Interviewer: The target is a DUF1292 domain-containing protein from a Mollicutes bacterium, with this sequence: MERITKGELITLEDDARYVVVEVVEKDNKRYLYLVDETQKEVVIAEEIIENDEIIIETLDDINKIMEISKLVCERLRD

The starting binder is an antibody Fv: VH: EVQLQESGPGLVKPSQSLSLTCTVTGYSINSIDEWNWLRQLPGNKLEWMGYILIDGDTSYNPSLKRRISITRDTSKNQFFLQLNSVTTEDTATYYCARGNFLRMNGFQYWGQGTSVTVSS VL: DIQMTQTTSSLSASLGDRVTISCRASQDVLIFLNWYQQKPDGTVKLLIYYITALASGVPSRFSGSGSGTDYSLTISNLDQDDIATYFCQQSFALPFTFGGGTKLEIK

With residues numbered sequentially along each chain, where does the antibody sit?

Designer: Its heavy-chain loops lie against a helical face around target M66 and K70. The third heavy-chain loop and the light chain also reach strand residues around target Y33. Every structure and outcome here is computed, so each verdict reflects a prediction rather than a measurement.

Interviewer: Each mutant is compared with the parent sequence, meaning the best design so far. What does light-chain F to L at position 32 do?

Designer: It gives a predicted loss, so F stays. The ring rests against target V21 and Y33, whereas the leucine mutant cannot be placed reliably. A flat aromatic face probably covers that hydrophobic patch better.

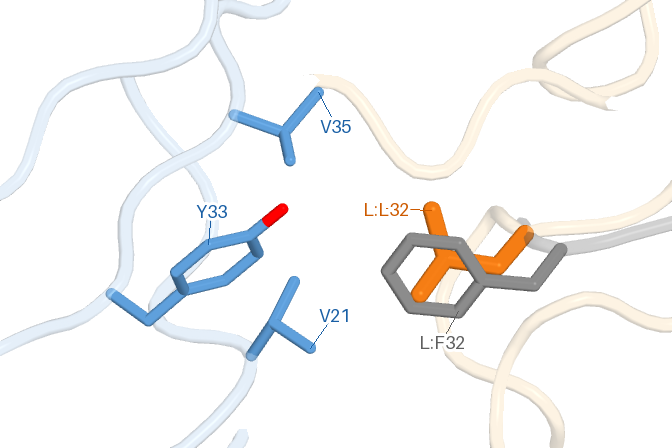
Light-chain F to L at position 32, with the old side chain in gray, the new one in orange, and target V21, Y33 and V35 in blue. Each close-up shows one of several predicted models, with close polar atoms joined by dashes; a bond that most other predictions lack is treated as absent in the text.

Interviewer: And heavy-chain F to V at position 101?

Designer: Predicted binding is essentially unchanged, and the parent sequence stands. Phenylalanine spans target M66, S69 and K70, while valine reaches only S69. Heavy-chain D55 picks up contact with target M66, which may compensate.

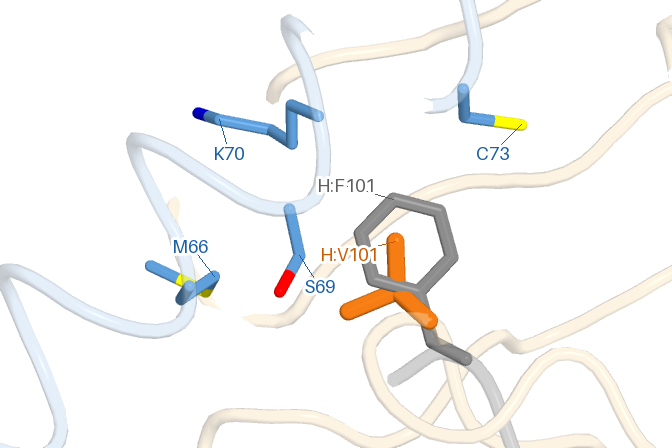
Heavy-chain F to V at position 101, beside target M66, S69, K70 and C73.

Interviewer: What about heavy-chain F to I at position 101?

Designer: That comes out ahead in the prediction and is kept. Isoleucine holds target S69 and K70 and trades M66 for C73, so its extra carbon may supply reach that valine lacks. Heavy-chain S31 also gains contact with target I62 and a hydrogen bond to N63, while heavy-chain L53 meets target K70.

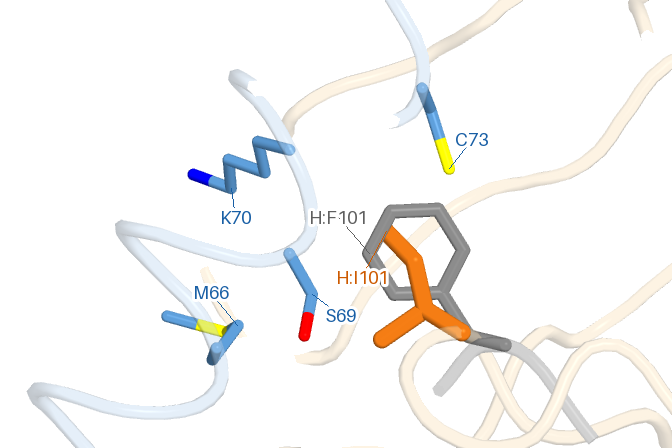
Heavy-chain F to I at position 101, beside target M66, S69, K70 and C73.

Interviewer: How does heavy-chain D to K at position 55 fare?

Designer: Predicted binding is sharply reduced, so D remains. The aspartate touches target M66 and forms a salt bridge with K70. The mutant has no dependable modelled arrangement, plausibly because the replacement turns an attraction into repulsion between two lysines.

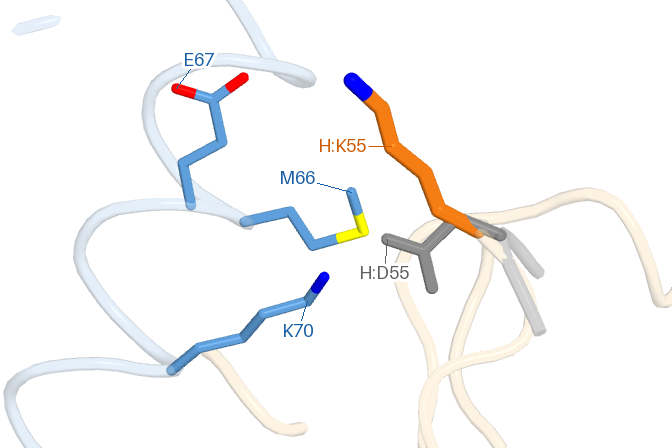
Heavy-chain D to K at position 55, overlaid on the parent sequence's pose near target M66, E67 and K70.

Interviewer: Take two heavy-chain replacements together, I to L at position 32 and I to L at position 101.

Designer: The modelled interaction gets stronger, and both carry forward. Heavy-chain L32 keeps target I62 and M66 and adds I65. Heavy-chain L101 keeps target S69 but exchanges K70 and C73 for M66, which heavy-chain L53 and I54 now touch too. Leucine branches farther from the backbone than isoleucine and may fit this hydrophobic stretch better, though neither replacement can be credited alone.

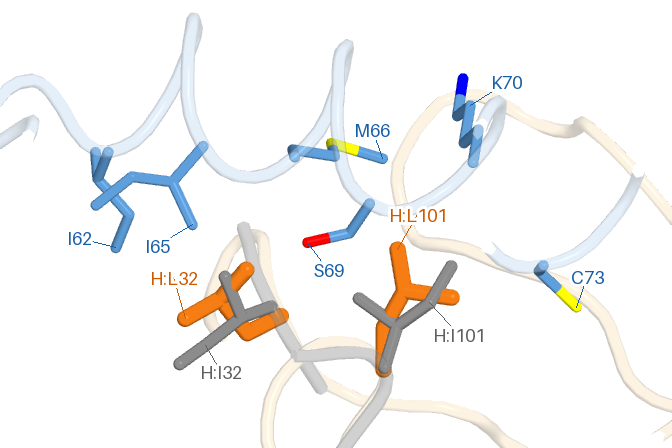
Heavy-chain I to L at positions 32 and 101, with target I62, I65, M66, S69, K70 and C73.

Interviewer: What happens with heavy-chain S to D at position 59?

Designer: It brings a predicted gain and joins the parent sequence. Serine has no lasting partner on the target, but aspartate forms a salt bridge with R77. That charge pair apparently outweighs the lost contact between light-chain L94 and the same arginine.

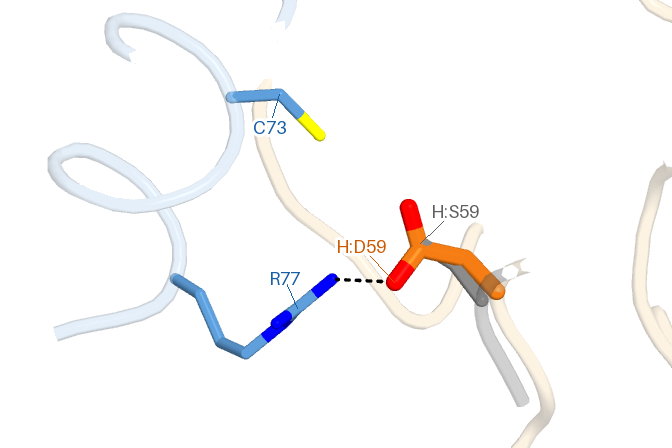
Heavy-chain S to D at position 59, near target C73 and R77.

Interviewer: And heavy-chain L to P at position 102?

Designer: The calculation strongly disfavors it, so leucine stays. Both residues make a backbone hydrogen bond to target Y33. Leucine, however, nestles against target V42, I44 and I65, while proline meets I65 and S69. Its short ring gives up the strand packing, which likely matters, and it may also constrain the loop.

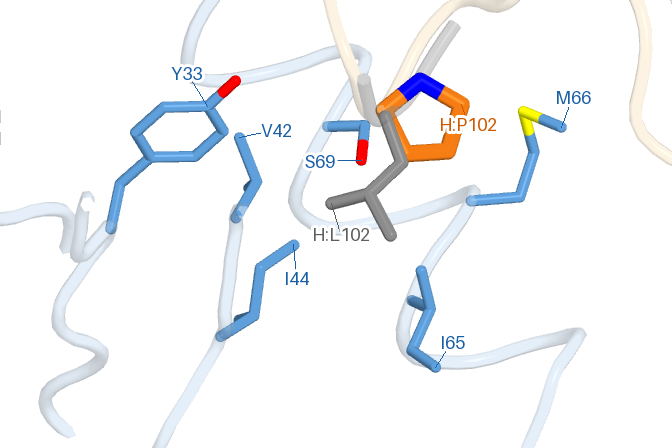
Heavy-chain L to P at position 102, among target Y33, V42, I44, I65, M66 and S69.

Interviewer: What about heavy-chain D to P at position 59 with light-chain I to V at position 51?

Designer: The pair gives a large predicted loss and is dropped. Proline removes the salt bridge to target R77, while light-chain position 51 has no persistent target contact either way. The missing charge and a stiffened backbone are plausible causes, but an indirect light-chain effect cannot be excluded.

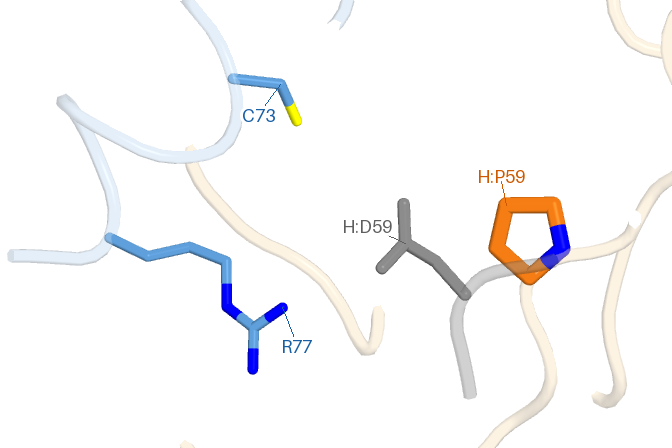
Heavy-chain D to P at position 59, near target C73 and R77.

Interviewer: Suppose heavy-chain Y to L at position 51 comes with light-chain I to S at position 51.

Designer: That mutant falls far behind in the prediction, and neither replacement is kept. In the parent sequence, heavy-chain Y51 only grazes target C73, and light-chain I51 has no regular target partner. The mutant's placement is uncertain, and those sparse contacts do not explain the loss. Either residue might support the shape of the binding loops.

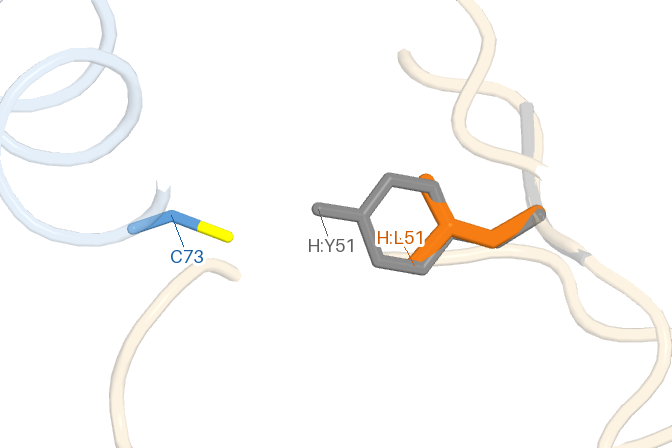
Heavy-chain Y to L at position 51, overlaid on the parent sequence's pose near target C73.

Interviewer: How about heavy-chain M to H at position 104 with light-chain I to T at position 31?

Designer: The prediction is about level, so the parent sequence is retained. Methionine lies against target Y33 and L76, whereas histidine merely brushes C73. Threonine preserves isoleucine's contact with target V35 and adds packing and a hydrogen bond to Q39. A loss and a gain may cancel, or both replacements may matter little.

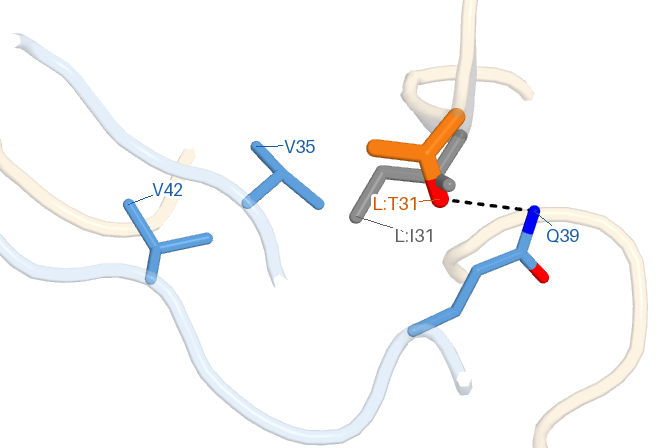
Light-chain I to T at position 31, with target V35, Q39 and V42.

Interviewer: And heavy-chain M to R at position 104?

Designer: Predicted binding is improved, and arginine is adopted. It contacts target Y33 and L76 just as methionine does, while light-chain L94 regains target R77. Arginine's long hydrocarbon stem can pack, and its charged tip can interact with an aromatic ring, but the similar contacts leave the reason for the gain unsettled.

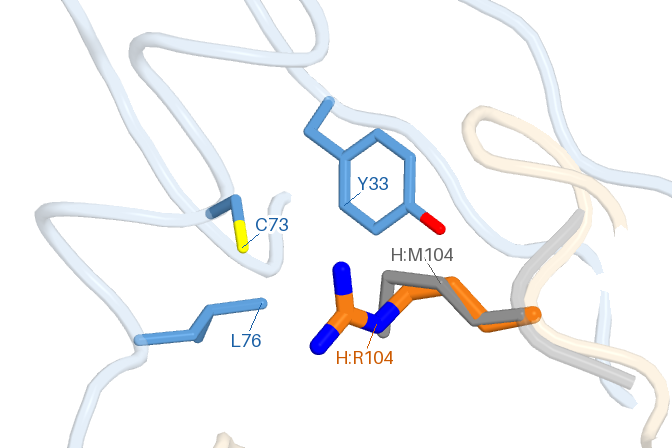
Heavy-chain M to R at position 104, with target Y33, C73 and L76.

Interviewer: What does light-chain L to W at position 94 do?

Designer: The modelled interaction gets weaker, so L stays. Both side chains touch target C73 and R77, but the backbone-to-backbone hydrogen bond with target D78 disappears. The bulky indole may push the loop out of position for that bond.

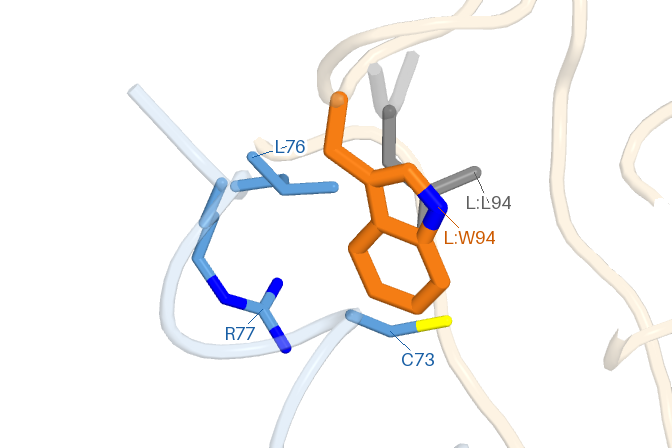
Light-chain L to W at position 94, beside target C73, L76 and R77.

Interviewer: Consider heavy-chain D to N at position 57 with light-chain F to L at position 32.

Designer: Predicted binding is greatly reduced, and both are discarded. Aspartate lies against target K70 and forms a salt bridge with it, while neutral asparagine hardly reaches it. Leucine loses phenylalanine's contact with target Y33 and only skims V21 and V35. Both could contribute, since the leucine alone is already disfavored in the starting design.

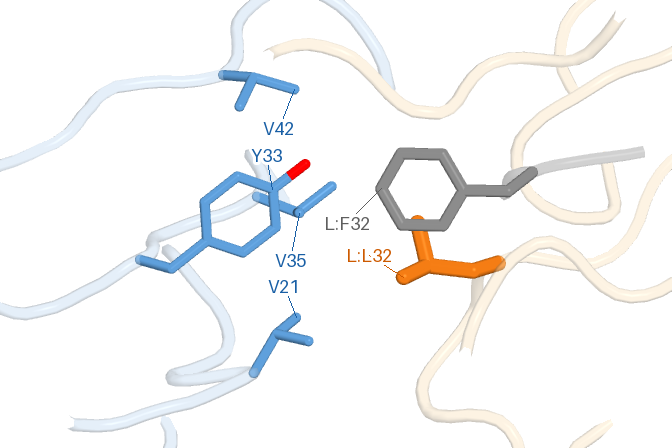
Light-chain F to L at position 32, with target V21, Y33, V35 and V42.

Interviewer: What about heavy-chain Y to S at position 51 with light-chain Y to A at position 50?

Designer: This is heavily disfavored by the calculation, so both tyrosines stay. Light-chain Y50 rests on target K40 and V42, and heavy-chain Y51 lightly touches target C73. No trustworthy pose emerges for the mutant. Removing both rings may cost interface packing and internal support, in unknown shares.

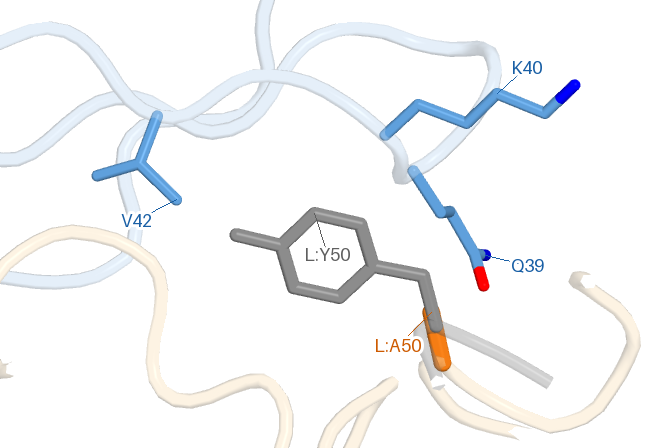
Light-chain Y to A at position 50, near target Q39, K40 and V42.

Interviewer: And heavy-chain Y to S at position 51 with heavy-chain R to S at position 104?

Designer: The result is a large predicted loss, leaving the parent sequence in place. The mutant's position on the target is unresolved, but serine is probably too short to reproduce arginine's packing against target Y33 and L76. Despite its faint contact with target C73, heavy-chain Y51 may matter too: every mutant lacking it falls far behind, though always with a second replacement.

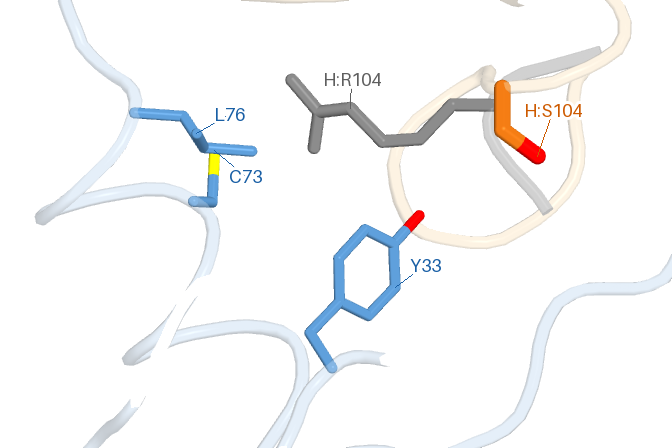
Heavy-chain R to S at position 104, overlaid on the parent sequence's pose with target Y33, C73 and L76.

Interviewer: Which design comes out best overall?

Designer: The one with heavy-chain L32, D59, L101 and R104 and the original light chain. It is far ahead of the start in the prediction, with a confidently modelled interface. Its sequence is: VH: EVQLQESGPGLVKPSQSLSLTCTVTGYSINSLDEWNWLRQLPGNKLEWMGYILIDGDTDYNPSLKRRISITRDTSKNQFFLQLNSVTTEDTATYYCARGNLLRRNGFQYWGQGTSVTVSS VL: DIQMTQTTSSLSASLGDRVTISCRASQDVLIFLNWYQQKPDGTVKLLIYYITALASGVPSRFSGSGSGTDYSLTISNLDQDDIATYFCQQSFALPFTFGGGTKLEIK

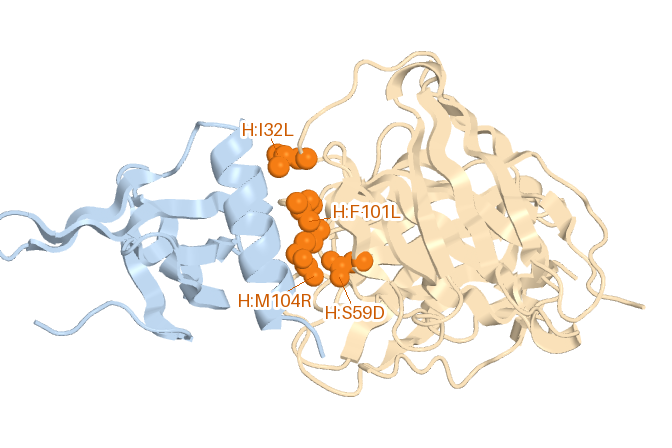
The whole final complex, with the target in pale blue, the binder in pale orange, and side chains that differ from the start as orange spheres.

Interviewer: So what does this target want from a binder?

Designer: The predictions favor aliphatic packing along the helical face, with heavy-chain L32 against target I62, I65 and M66, and leucine or isoleucine at heavy-chain position 101 beside target S69. Heavy-chain L102 extends that packing to target V42 and I44 in the strands. They also favor acidic partners for the target's positive charges: heavy-chain D55 and D57 for target K70, and heavy-chain D59 for target R77. Around target Y33, they prefer an aromatic ring at light-chain position 32 and arginine's long side chain at heavy-chain position 104.

They disfavor a positive charge facing target K70, proline at heavy-chain position 102 and tryptophan's bulk at light-chain position 94. Less certainly, because the evidence comes from paired replacements, they favor avoiding proline at heavy-chain position 59 and keeping the tyrosines at heavy-chain position 51 and light-chain position 50.